The target is a DUF1642 domain-containing protein from the Terrabacteria group.

Target sequence: MSSKYDDLIRFIPAIKDDNFGKWIVDHENNGTLEHPIQFPFVNYSACVRELEHAIYKFDENNPDMGIHNYGDILEKNGIKWETRSMEAADVSKLDDVAIVALLLAAVRAERFCDGALMSFLESGAVLRWLERLQEIAEQ

Starting design, a 64-residue minibinder: MTLQERKEVHDELNAKNPELKARSDALFAELYQLLKEGKESSDPRILEIIEELSDIAMVSYFLN

Predicted complex (target, then binder):
């Protein structure tokens, strides 16, 4: 039986094998007025961009879950909206709403600082969250 | 976005949080020097600075 989480958990195999993308750092500019130093950013892989789109689409398709209020959901679960706290969260204690809130919070963090999403990907946090969601869907 | 433009975003976010602004300023100064030295994108210290700047920005957003 398919679940509403199939659109997210189908990414598990791809995320296991993906390199997530490439950091872009401008080494050729020495910080002149004509050529100011560019802030480093990540050019994310097609797989990550597709996962990001799927997470936003999931939020659009499931407004009753209220995950656009991910800050409140994370706080209720004792998770601060910061990289260390989110990566350290014990997924075994989290329900489906909390997991999807973590996913949305992670993709939104990239708007505040380039590379935030890369940290959640490289640490294995995103994979752990998706695997927990798969566990919940199998219950 | 240029380094200076990104710093201005962080300055606005941290305007009411002087400890966070001071830490952000120090991290931007170090990042600027590493980039001028030609450090590569894989440099562990650059990645560490970017992560801490993200955390500061997220905390400041909640506090405002």

On the target, the site combines a largely nonpolar strand and loop (W23, V25, H27 and P36 to P40) with a patch of loops and helices around W81 to T83 and A109 to A116. All structures and changes in binding are computed from predicted interfaces, not measured. Each round mutates the reference, the best design so far.

## Round 1: L31F, E40M

Binder L31, in helix 2, rests on target F39, while loop residue E40 grazes target H27. In this variant, the predicted interaction is weakened. No reliable pose emerges, so contacts cannot explain the loss, and the start remains the reference.

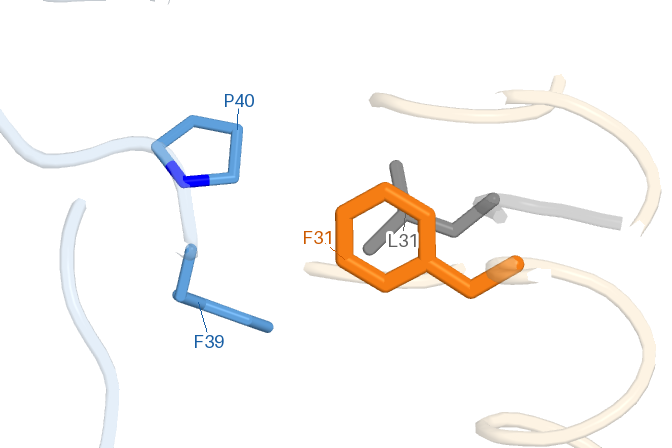
L31F beside target F39 and P40, with the old side chain gray, the new one orange and target residues blue. The close-ups each come from a single predicted structure, whose polar contacts are dashed; the text counts only contacts that most of the models share.

## Round 2: S41E, D55N

Loop residue S41 touches target W23 and V25; D55, in helix 3, hydrogen-bonds to target T83 near the acidic E82. Predicted binding is better, and both mutations carry forward. E41 keeps the same partners, and N55 retains the hydrogen bonds. Relief of charge repulsion may help, but neither mutation is tested alone.

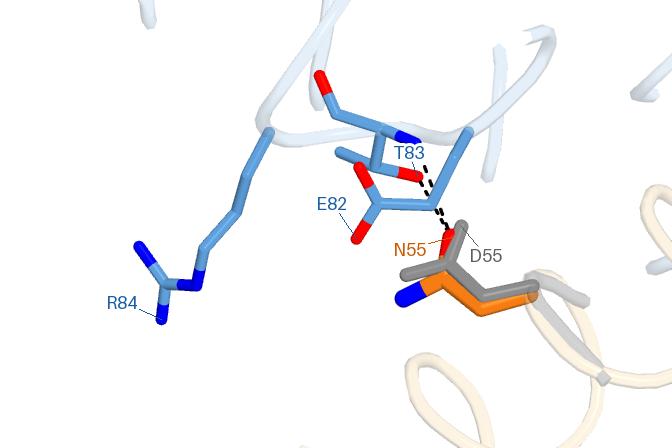
D55N with target E82, T83 and R84.

## Round 3: L35F, I50Q

L35, in helix 2, contacts target I37 and P40; I50, in helix 3, contacts target W23 and P40. The predicted outcome is a large loss of affinity, and both mutations are dropped. The binder cannot be placed confidently. Added bulk or polarity may disrupt this nonpolar cluster.

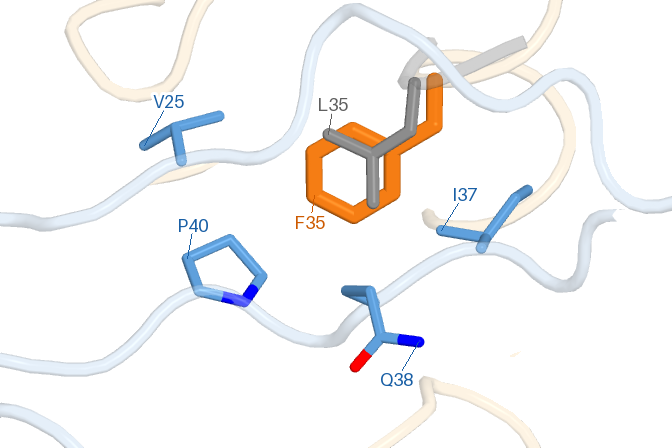
L35F with target V25, I37, Q38 and P40.

## Round 4: I46R, M58L

In helix 3, I46 grazes target P40, and M58 lies against target W81, E82 and A109. The modelled interaction is greatly weakened, so the reference stands. Without a dependable pose, charge at 46 and branching at 58 both remain possible causes.

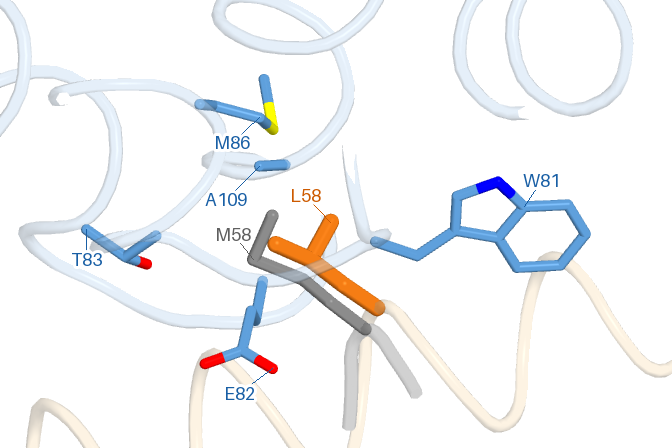
M58L with target W81, E82 and A109.

## Round 5: E40D, S54M

Loop residue E40 now rests on target H27, and S54, in helix 3, on target C113. With these mutations, predicted binding is better, and both are kept. D40 touches target V25 and H27, while M54 adds target T83, G115 and A116. Either broader contact could contribute.

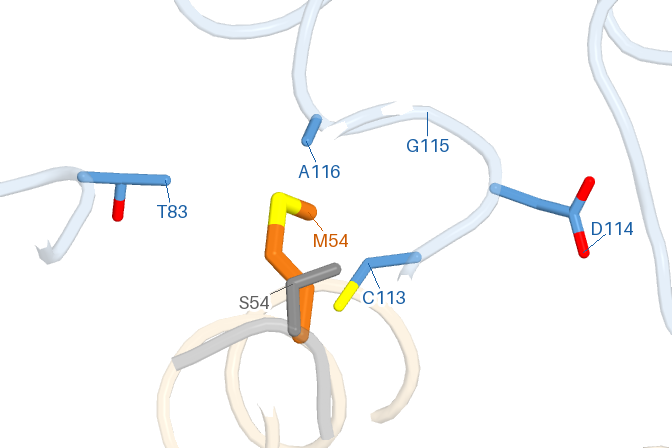
S54M with target T83 and C113 to A116.

## Round 6: M54A

Binder M54 spans target T83, C113, G115 and A116. The prediction is essentially no change in affinity, and M54 stays. Alanine touches only C113, suggesting that methionine's extra reach adds little.

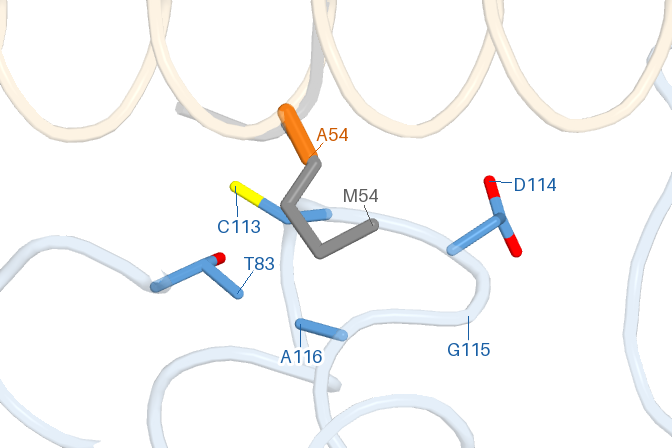
M54A with target T83 and C113 to A116.

## Round 7: T2L, L47W

T2, in the N-terminal loop, contacts target P36; L47, in helix 3, contacts target W23. In this variant, the computed interaction is weakened, and neither mutation is kept. Both positions retain their partners, but binder I50 loses target F39, perhaps because the larger side chains shift the fit.

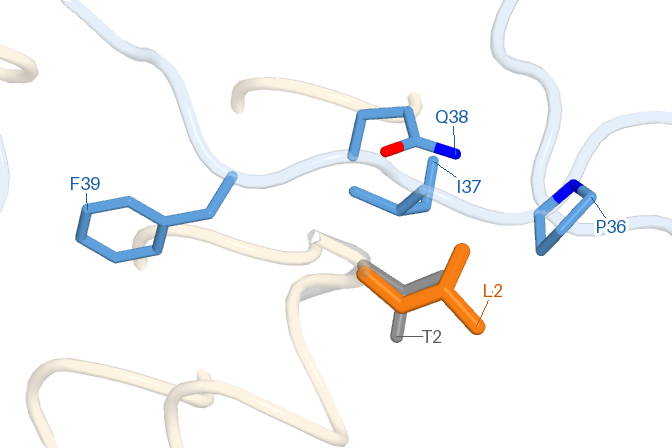
T2L with target P36 to F39.

## Round 8: M54S, F62Q

M54 covers the surface around target C113, while F62, late in helix 3, touches target G71. Predicted binding is about the same, so the reference stands. S54 keeps only C113; Q62 meets target W81 and hydrogen-bonds to its backbone. The two effects may be small or may cancel.

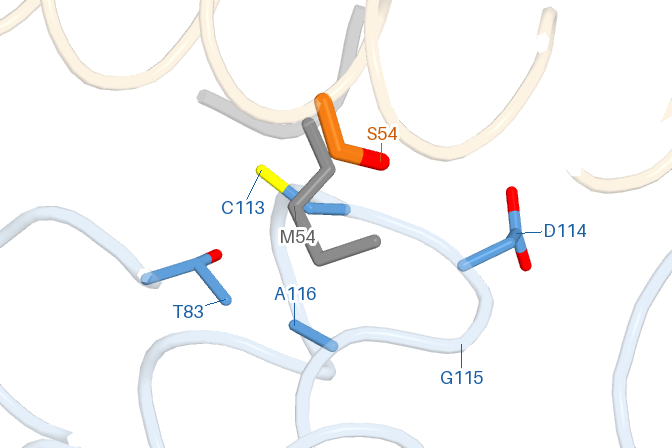
M54S with target T83 and C113 to A116.

## Round 9: M54A, N55D, F62Q

In helix 3, M54 lies around target C113, N55 hydrogen-bonds to target T83, and F62 touches target G71. The predicted outcome is a gain of affinity, and all three carry forward. A54 keeps C113, D55 keeps the hydrogen bonds and touches target E82, and Q62 meets target W81. Rounds 6 and 8 hint that N55D or the combination matters, which casts doubt on charge relief as the explanation for round 2.

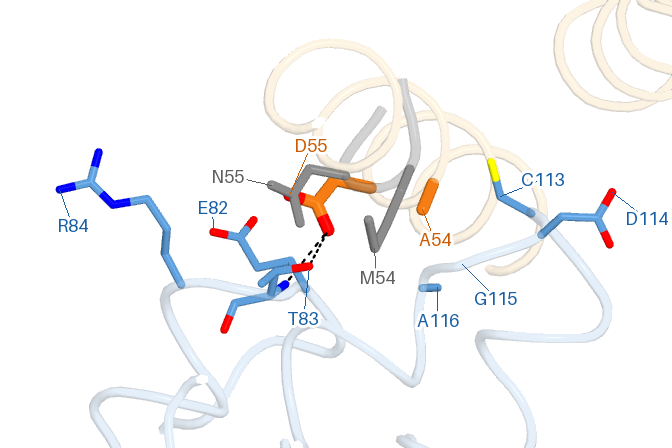
M54A and N55D with target E82 to R84 and C113 to A116.

## Round 10: D40H

Loop residue D40 sits against target V25. In the D40H variant, the modelled interaction is greatly weakened, and D40 stays. Histidine touches target H27 instead, and binder H10 loses its hydrogen bond to the backbone of target F112. A larger, non-acidic residue here may shift the whole binder.

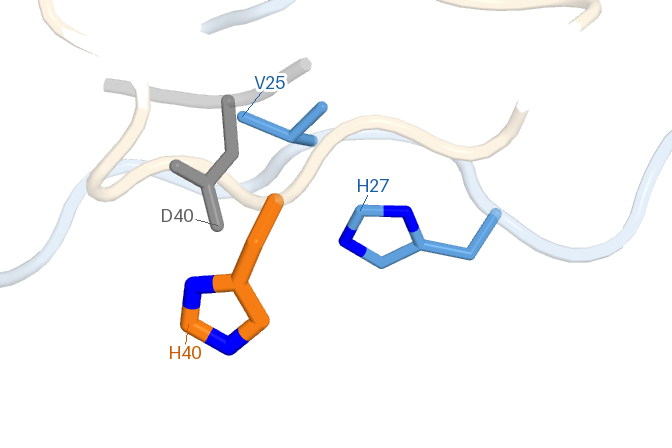
D40H with target V25 and H27.

## Round 11: G38M, L47D

Loop residue G38 skims target H27, and L47 rests on target W23. Predicted binding is far worse, and both mutations are dropped. M38 contacts H27, while D47 hydrogen-bonds to W23 but approaches target E122. Charge repulsion, lost nonpolar packing or lost glycine flexibility could outweigh the new contacts.

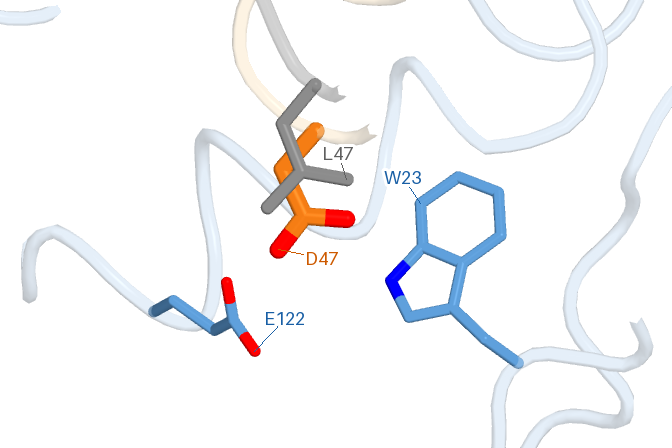
L47D with target W23 and E122.

## Round 12: T2H

Binder T2 lies against target P36. A loss of affinity is predicted, so T2 stays. Histidine keeps P36 and adds a hydrogen bond to target Q38, so the contacts do not explain the loss.

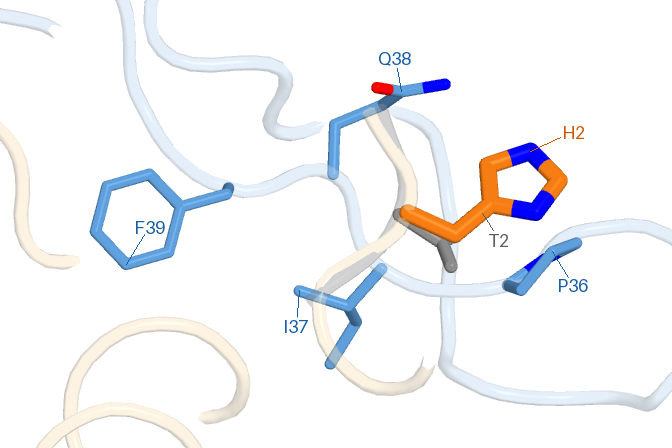
T2H with target P36 to F39.

## Round 13: M1Q, K36R, E41D

M1 shares a backbone hydrogen bond with target F39, K36 in helix 2 touches target I37, and loop residue E41 touches target W23. The computed interaction is greatly weakened, and the reference stands. All three contacts persist, though binder H10 loses its bond to target F112. No single mutation can be blamed.

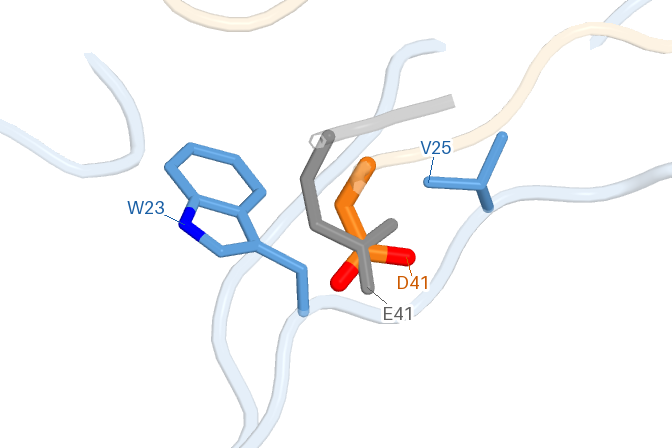
E41D with target W23 and V25.

## Round 14: I46M

I46, in helix 3, makes no consistent target contact. With I46M, predicted binding is better, and the mutation is kept. M46 only brushes target P40, but binder K39 gains a backbone hydrogen bond to target H27, and binder M58 reaches target F112. The benefit is probably indirect, with flexible methionine letting the binder settle differently.

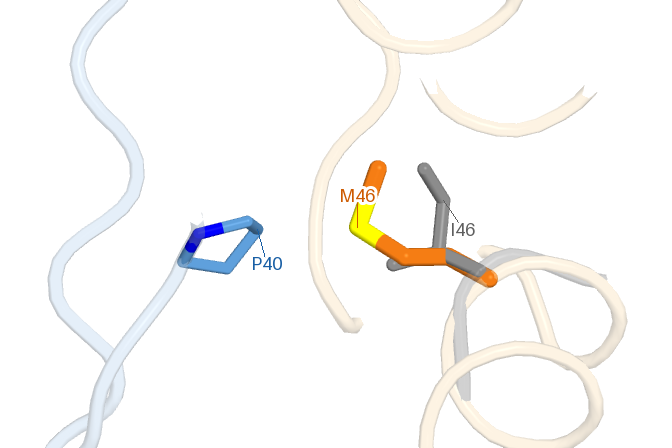
I46M with target P40.

## Round 15: A54L

Binder A54 touches target C113. The predicted outcome is a large loss of affinity, and A54 stays. Leucine adds target A116, but binder H10 and M58 lose target C113 and F112, respectively. Since methionine is tolerated in an earlier reference, branching is a likelier problem than size alone.

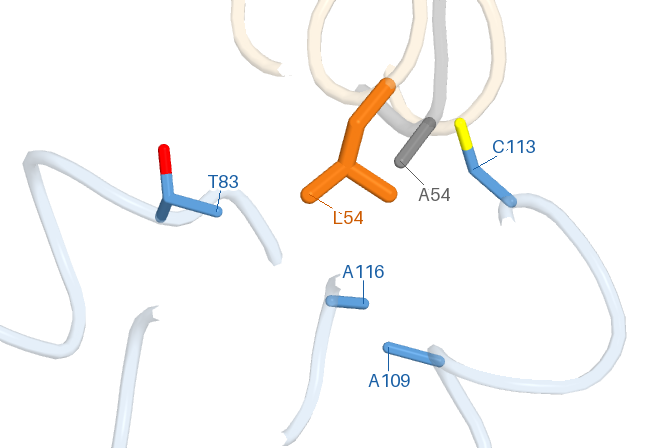
A54L with target T83, A109, C113 and A116.

## Round 16: K36T, D55K

K36 contacts target I37, and D55 hydrogen-bonds to target T83 beside E82. In this variant, the modelled interaction is greatly weakened, and neither mutation is kept. T36 scarcely reaches I37, and K55 finds no steady partner despite its charge complementing E82. Losing the T83 hydrogen bonds plausibly contributes.

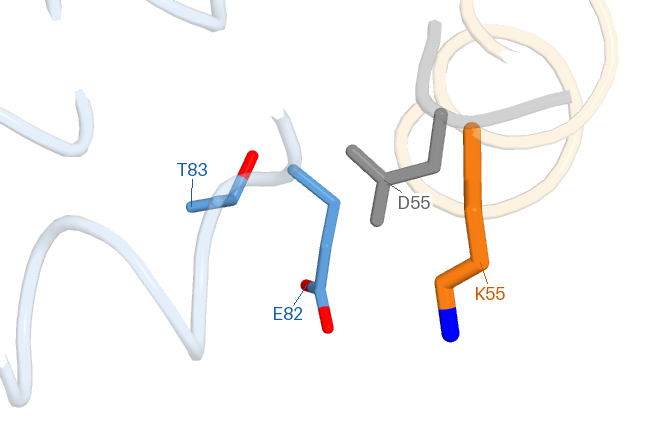
D55K with target E82 and T83.

## Final design

The round 14 variant is the best overall, with far better predicted binding than the start. It carries E40D, S41E, I46M, S54A and F62Q.

Final sequence: MTLQERKEVHDELNAKNPELKARSDALFAELYQLLKEGKDESDPRMLEIIEELADIAMVSYQLN

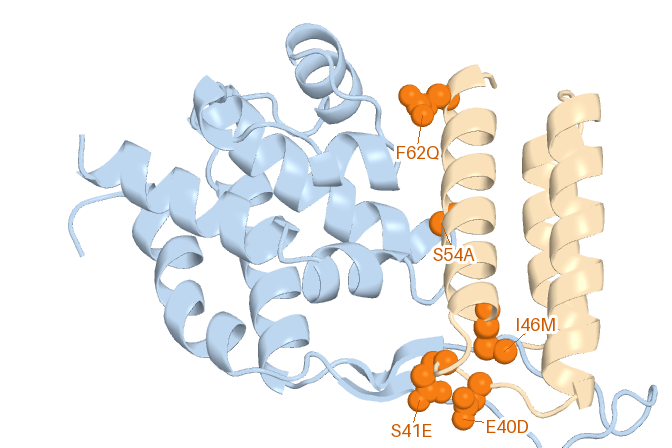
The final complex, with the target pale blue, the binder pale orange and side chains that differ from the start as orange spheres.

## What the predictions favor

The predictions favor nonpolar side chains against target W23, I37, F39 and P40, supplied by binder L3, F28, L31, Y32, L35, L47, I50 and L53. Backbone hydrogen bonds from binder M1 and L3 hold the same target loop. Acidic D40 and E41 suit the binder loop beside target V25 and W23, and methionine is preferred at 46.

At the other patch, binder R6 forms a salt bridge with target D114, H10 hydrogen-bonds to the backbone of target F112, and M58 and Y61 cover target W81 and F112. Position 55 favors aspartate or asparagine, both able to hydrogen-bond to target T83. Alanine suffices at 54, and glutamine is accepted at 62.

The clearest substitutions to avoid are leucine at 54 and histidine at 2 or 40. Combined mutations argue less firmly against aromatic bulk at 31, 35 or 47, polar or charged residues at 46, 47 or 50, and lysine at 55.